Researcher: A tryptophan on a helix stands out at this site on Weissella acylphosphatase, beside a glycine-rich loop flanked by arginines. The binder is an antibody Fv.

Target sequence: MQQAVRMNVFGRVQGVGFRWAARQLAERLNIKGYVVNKDDGSVLIEAQGEQADLRKFMAQVEIGPSNGTKVHHVMISSLEVNPEHTVFKIY

Starting design: VH: QVQLKESGPDLVQPSQTLSLTCTVSGFSLTSVNVHWVRQPPGKGLEWVGTLFYDGDTDYNSALKSRLSISRDTSKNQVFLKLSSLETEDTAMYYCTRDPDADDDYWAALYWGQGTSVTVSS VL: DIQMTQTTSSLSASLGDRVTFSCRASQDIYNFLNWYQQKPDGTVKLLIFYASNLQSGVPSRFSGSGSGTDYSLTIANLEQEDFATYFCQQHDSKSWTFGSGTKLEIK

This is the structural model for those sequences.
């Protein structure tokens, strides 16, 4: 029912409004977790929610949640659900 | 300090090609995006196009067939070329820059002073 | 393209007044909306980003609100420097689009 994933997103993904768009998308899909820019130019997302909503979230992130974004590659791995995630944060 | 300054001819003729330069300082063109925005006399602002930090571009669909945006990162310059000029291309032309990537909101934060271009025979 | 409508082309107000500018999008833009001020000399300044966030260095008398298709900019306690033209701009779609602007004039 509830699932969680880590996404490492590579491409033109920083400085294009990605984190703000990811939060907007997460709020629409009731996804909890966070998004953060990494020093290597990638974006890290930890996302959790209902399976169907989470799959939709991942698909839209891979397309690019903001129009200036160009996603080249996404690495996805499973996580344990973290009950401490009650909102979706930008770090 | 972050600065952008537009330069180019102030009077050009229809059918010619407009060539504008945005000279930047205080930042690297490989770390932020630069936008061109124009304003016809007495009218609102119109986005022309974006040069992304990776060198890719997006153009206003109405201008795309006549428009080229490029850069020389070593000279801190962004270029706008608009071919087949029409009198409707008369405008103030601005170059602008995004916030730093750490802020990651998408807006025209830093603006040049603008350069006035008249297209007239 | 997403159309941004500012139906009022000009407003008149006095120093100390409170004024509100309206902006309507042709579709939901999910708060991907900025407000800009353009002074008579042509200089342009970002005021508000993401519908309601005040840009650093902008006085707190400026505020933004709204959601969906309807957005507003409010200036409380108007000062001399506030008489300018105000534009909204969306960035939800590939193409940025601006409203036509509302000019604030001294009554």

How should I read the results?

Modeller: All structures and binding effects here are computed, and none is a laboratory measurement. Numbering runs sequentially along each chain. Antibody residues carry VH or VL, and the rest, such as that tryptophan, Trp20, belong to the target. Each step is compared with the reference, the best design so far.

Researcher: What happens with VH Tyr53Glu and VL Lys94Leu?

Modeller: The modelled interface deteriorates sharply. In the reference, VH Tyr53 in CDR-H2 lies against Arg12 and hydrogen-bonds to the backbone of Val13 and Gln14, while VL Lys94 in CDR-L3 rests on Asn67. Glutamate might seem to suit an arginine, but it gives up the ring's broad surface. The variant has no reliable pose, so that explanation is tentative.

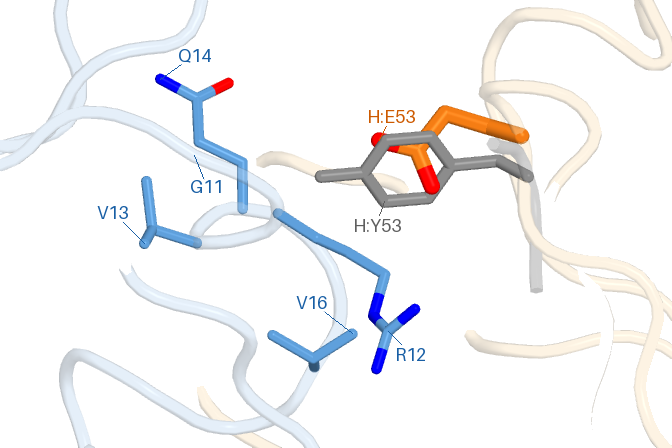
VH Tyr53Glu near Arg12, Val13 and Gln14, with the old side chain gray, the new one orange and target residues blue. The close-ups each come from a single predicted structure, whose polar contacts are dashed; a bond that most other predictions lack is treated as absent in the text.

Researcher: And VH Tyr53Arg with VL Tyr50Phe?

Modeller: Predicted binding is reduced. VH Arg53 packs against Gln14 and bonds to its backbone, but the contacts with Arg12 and Val13 are gone. VL Phe50 in CDR-L2 still meets Trp20, as the tyrosine does. Losing the ring beside Arg12 is a plausible cause, though the mutations are not separated.

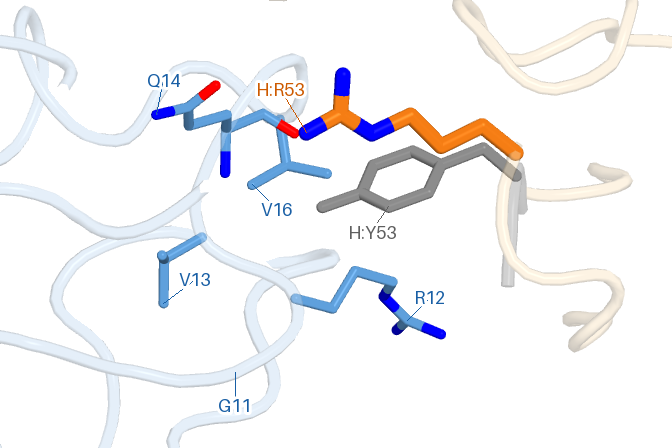
VH Tyr53Arg beside Arg12, Val13 and Gln14.

Researcher: How about VH Phe52Leu and VL Ser93His?

Modeller: That pair is far inferior by the score, and its placement is uncertain. VH Phe52 normally touches Arg12, Val16 and Gly68, a spread that the smaller leucine may not cover. VL Ser93 bonds to Asn67 through its backbone, so histidine adds bulk where the bond needs no side chain.

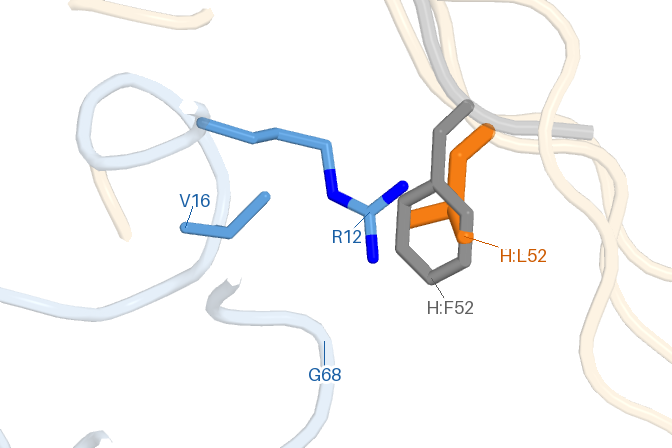
VH Phe52Leu with Arg12, Val16 and Gly68.

Researcher: What comes of VH Asp54Tyr, VH Asp102Ala and VL Tyr50Trp?

Modeller: Together they are predicted to be very harmful. Tyrosine cannot keep the salt bridge from VH Asp54 to Arg12. VH Asp102 in CDR-H3 uses its backbone to bond to Arg19, and VL Tyr50 sits against Trp20. With no trustworthy pose, I cannot tell what their replacements do or which mutation is responsible.

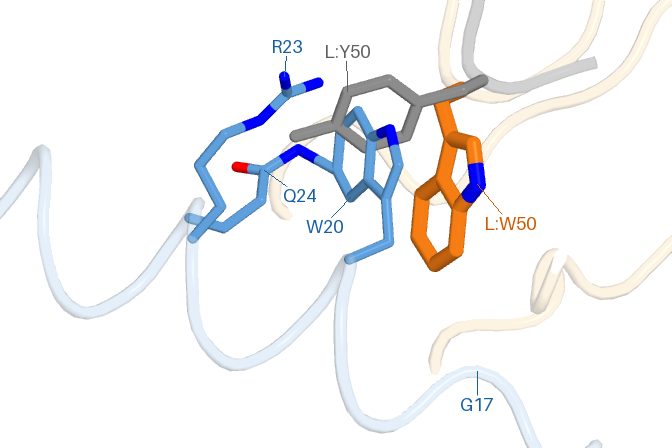
VL Tyr50Trp near Trp20, Arg23 and Gln24.

Researcher: Suppose the mutations are VL Tyr30Met, VL Asn53Arg and VL Ser93Ile.

Modeller: Predicted binding is greatly reduced. The original residues contact Arg28, Trp20 and Asn67, respectively, and the new ones cannot be placed with confidence. Methionine removes a CDR-L1 ring that suits arginine's flat end, and the other replacements may crowd their neighbours.

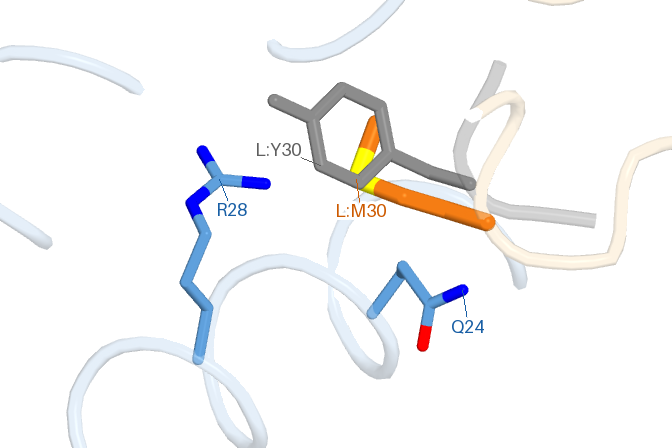
VL Tyr30Met beside Gln24 and Arg28.

Researcher: What do VH Asp54Asn and VL Tyr30Glu do?

Modeller: The modelled interface deteriorates. VH Asn54 still lies against Arg12 but, being neutral, loses the salt bridge. VH Asp58 gains one to Arg12, and VH Asp56 now packs there too. VL Glu30 trades ring packing on Arg28 for a salt bridge and adds a backbone hydrogen bond to Gln24. The new bonds apparently fail to repay the losses, perhaps because surface salt bridges compete with water.

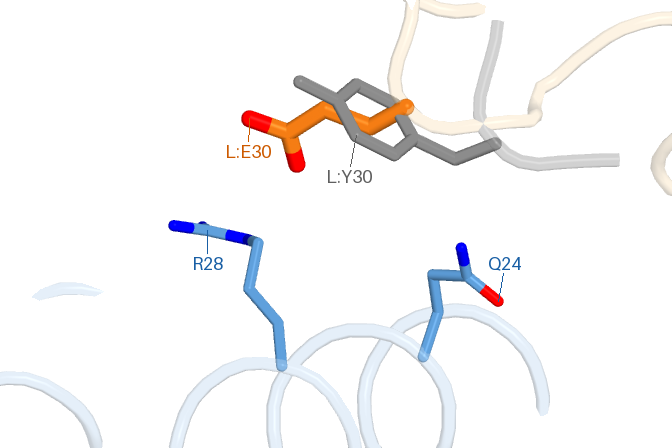
VL Tyr30Glu with Gln24 and Arg28.

Researcher: And VH Asp102Ser with VL Tyr50Asn?

Modeller: This variant is inferior by the score. VH Ser102 keeps the backbone bond to Arg19, whereas VL Asn50 only grazes Trp20. That suggests the tryptophan needs a broad partner here, although losing an acid near Arg19 could also contribute.

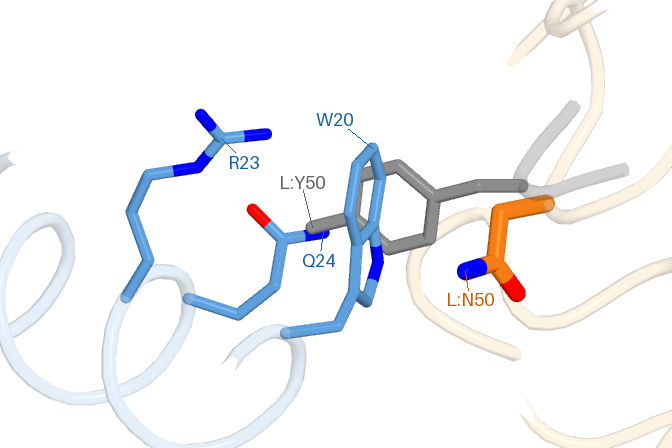
VL Tyr50Asn near Trp20, Arg23 and Gln24.

Researcher: How do VH Asp54Glu, VH Ala101Arg and VL Phe49Ile fare?

Modeller: They are predicted to be strongly harmful, and no dependable pose emerges. Glutamate keeps the charge facing Arg12 but changes its reach. VH Ala101 bonds through its backbone to Arg19 and Asn37, so an arginine there could bring unwelcome bulk and positive charge. Isoleucine removes a framework ring from Trp20. Any of these could matter.

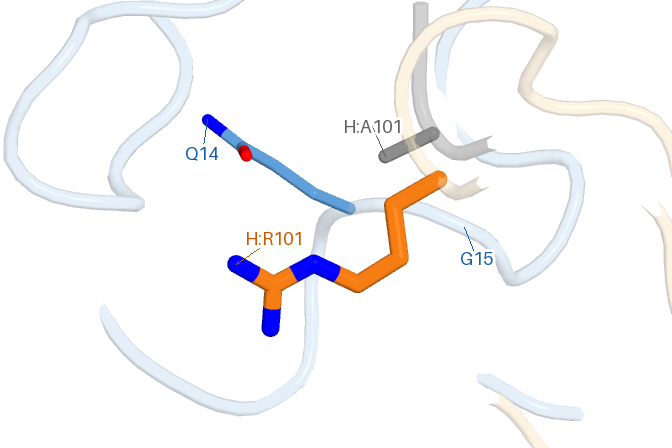
VH Ala101Arg beside Gln14 and Gly15.

Researcher: What about VH Asp54Phe and VH Asp104Glu?

Modeller: The modelled interface deteriorates severely. VH Asp104 in CDR-H3 hydrogen-bonds to the backbone of Gly15, Val16, Gly17 and Arg19 and forms a salt bridge with Arg19. Such a cradle of backbone amides suits an anion in a precise position, and glutamate may be too long. But phenylalanine also removes a salt bridge to Arg12, and the variant's pose is unresolved.

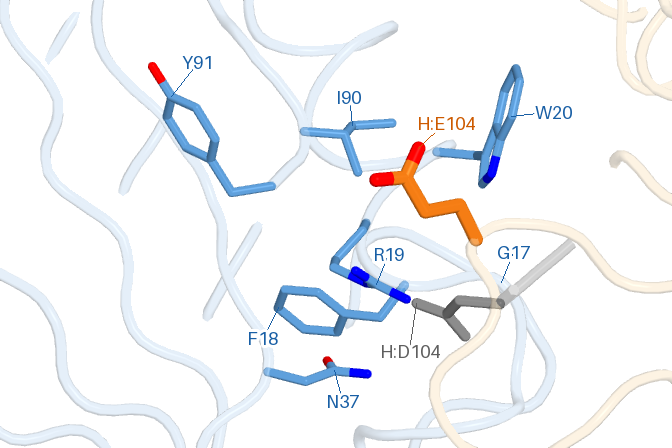
VH Asp104Glu, laid onto the earlier design's pose, with Gly17, Phe18, Arg19 and Trp20.

Researcher: And VH Asp102Leu, VH Tyr105Trp and VL Ser93Arg?

Modeller: By the score, they are much inferior to the reference. VH Asp102 and VL Ser93 supply backbone bonds to Arg19 and Asn67, and VH Tyr105 leans on Trp20. Larger side chains might disturb these loops, but the model gives no firm arrangement to check that against.

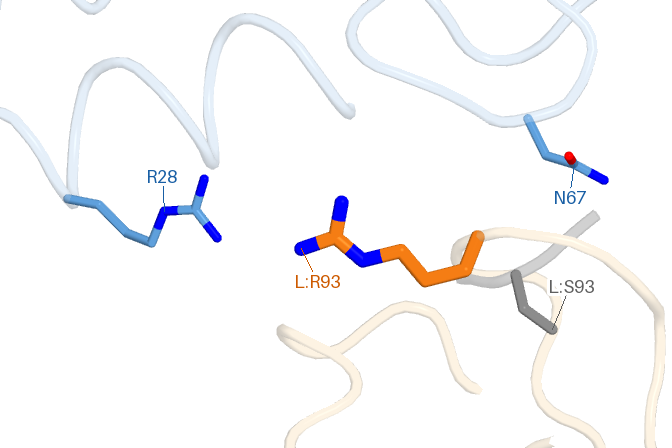
VL Ser93Arg with Arg28 and Asn67.

Researcher: What if VH Tyr53Arg is combined with VL Tyr30Glu?

Modeller: Predicted binding is reduced by a wide margin. Each appeared earlier in a milder loss, and together they yield no convincing pose. They remove the tyrosines lying against Arg12 and Arg28, which hints that these arginines favor aromatic cover.

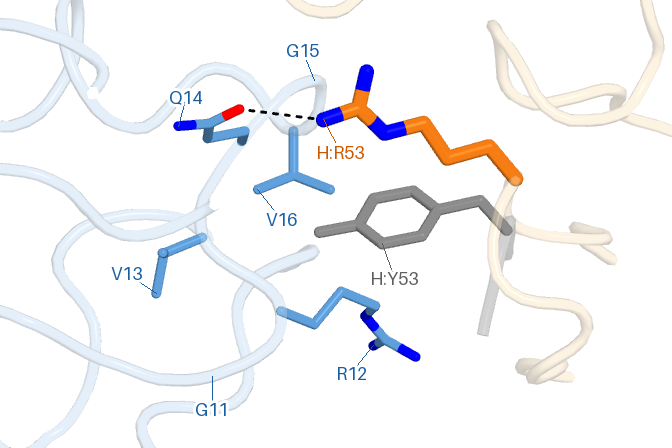
VH Tyr53Arg near Arg12, Val13, Gln14 and Gly15.

Researcher: What is the effect of VH Val32Ser and VH Asp98Glu?

Modeller: The modelled interface improves, and this becomes the reference. VH position 32 in CDR-H1 has no consistent target contact as either valine or serine, and VH position 98 in CDR-H3 only brushes Gly15 as either acid. The contacts do not explain the gain.

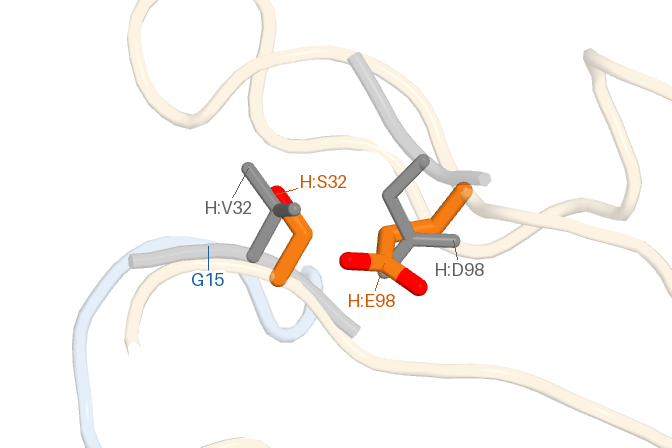
VH Asp98Glu and VH Val32Ser, shown with Gly15.

Researcher: On that reference, what do VH Ala101Pro and VH Ala108Leu do?

Modeller: They are predicted to be helpful, and both are carried forward. VH Pro101 keeps the backbone bond to Arg19 and adds packing against Gly15. Glycine allows a close approach, and proline may also stiffen CDR-H3. VH position 108 has no lasting target contact before or after, though an indirect contribution is possible. Elsewhere, VH Trp106 gains a hydrogen bond to Asn67, while VL Asp92 loses its backbone bond there and VL Tyr50 loses contact with Gln24.

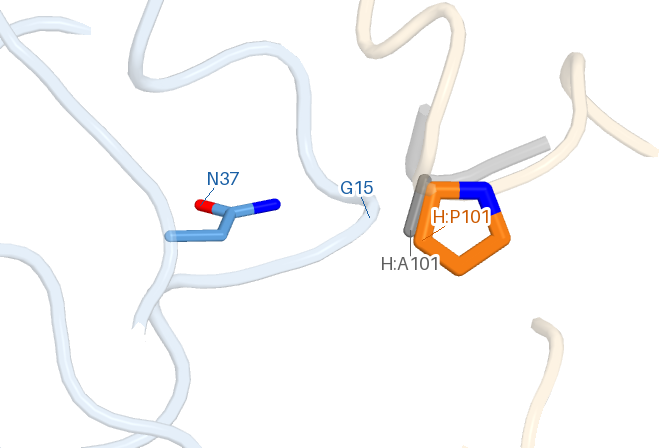
VH Ala101Pro with Gly15 and Asn37.

Researcher: How about VL His91Asp and VL Asp92Tyr?

Modeller: Predicted binding is reduced, so the reference stays. VL position 91 in CDR-L3 keeps its backbone bond to Asn67, and VL position 92 still scarcely reaches that residue. Nothing in those contacts accounts for the loss.

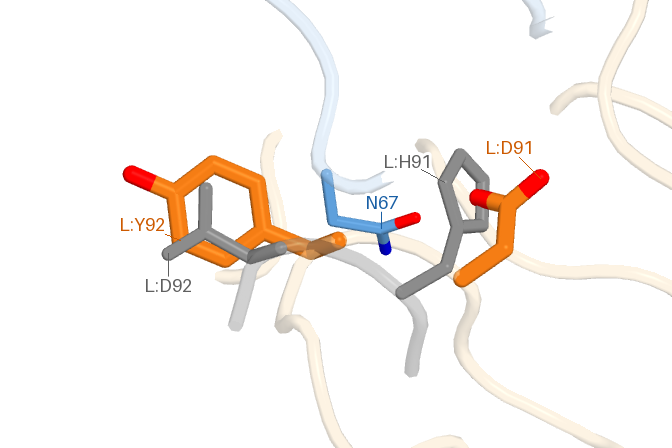
VL His91Asp and VL Asp92Tyr beside Asn67.

Researcher: And VH Trp106Tyr, VL Tyr50Trp and VL Asp92Lys?

Modeller: This combination is superior by the score and becomes the reference. VL Trp50 extends the packing from Trp20 to Ala21 and Gln24, as a larger ring can along a helix. VH Tyr106 keeps Val16 and gains Gly17, giving up Gly68 and the bond to Asn67. VL Lys92 remains marginal at Asn67. VH Phe52 picks up packing on Val16, VH Asp104 shifts packing from Arg19 to Gly15, and VL Phe32 loses Gln24.

The wider helix coverage may help, but no mutation is isolated. VL Tyr50Trp also belonged to a heavy loss earlier, so its companions or the background evidently matter.

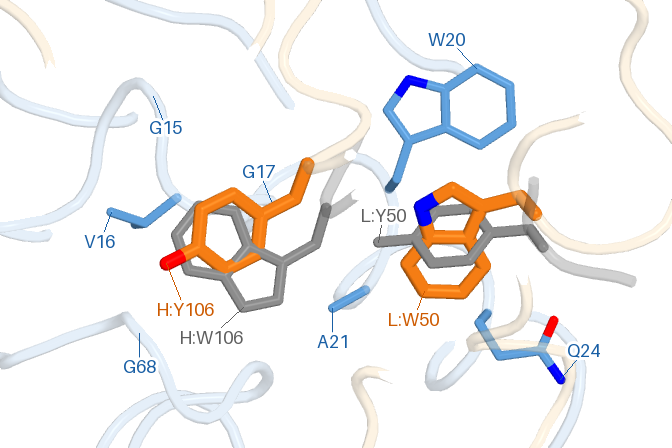
VH Trp106Tyr and VL Tyr50Trp with Val16, Gly17, Trp20, Ala21 and Gln24.

Researcher: Which design is best overall?

Modeller: That last one, which is far superior to the start by the score and has a confidently predicted interface. It carries VH Val32Ser, Asp98Glu, Ala101Pro, Trp106Tyr and Ala108Leu, with VL Tyr50Trp and Asp92Lys.

Final design: VH: QVQLKESGPDLVQPSQTLSLTCTVSGFSLTSSNVHWVRQPPGKGLEWVGTLFYDGDTDYNSALKSRLSISRDTSKNQVFLKLSSLETEDTAMYYCTREPDPDDDYYALLYWGQGTSVTVSS VL: DIQMTQTTSSLSASLGDRVTFSCRASQDIYNFLNWYQQKPDGTVKLLIFWASNLQSGVPSRFSGSGSGTDYSLTIANLEQEDFATYFCQQHKSKSWTFGSGTKLEIK

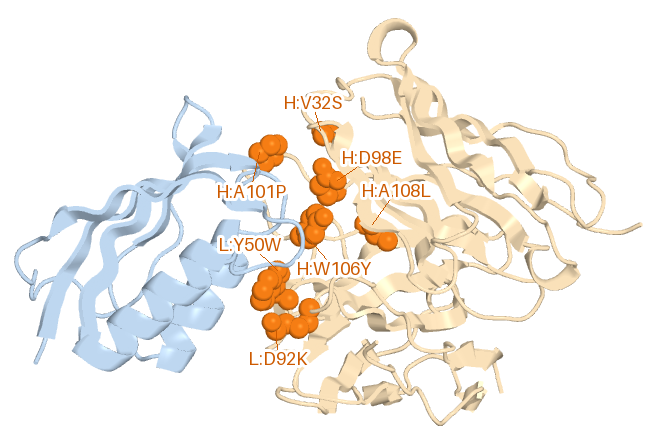
The final complex, with the target pale blue, the binder pale orange and side chains that differ from the start as orange spheres.

Researcher: So what does this target want from a binder?

Modeller: The predictions favor a short acid, VH Asp104, in the backbone cradle from Gly15 to Arg19, with compact VH Pro101 and aromatic VH Tyr106 against the same loop. At Arg12 they favor both rings and acids: VH Phe52, Tyr53, Asp54 and Asp56, the last also pairing with Lys70. Trp20 suits aromatic partners at VH 105, VL 49 and VL 50, and Arg28 suits VL Tyr30. Asn67 is held through the backbone of VL His91 and Ser93.

They disfavor swapping those rings for charged or smaller side chains, replacing VH Asp54 or Asp104, and enlarging VL Ser93. Because every step combines mutations, these preferences are inferred from patterns and remain unproven for any single position.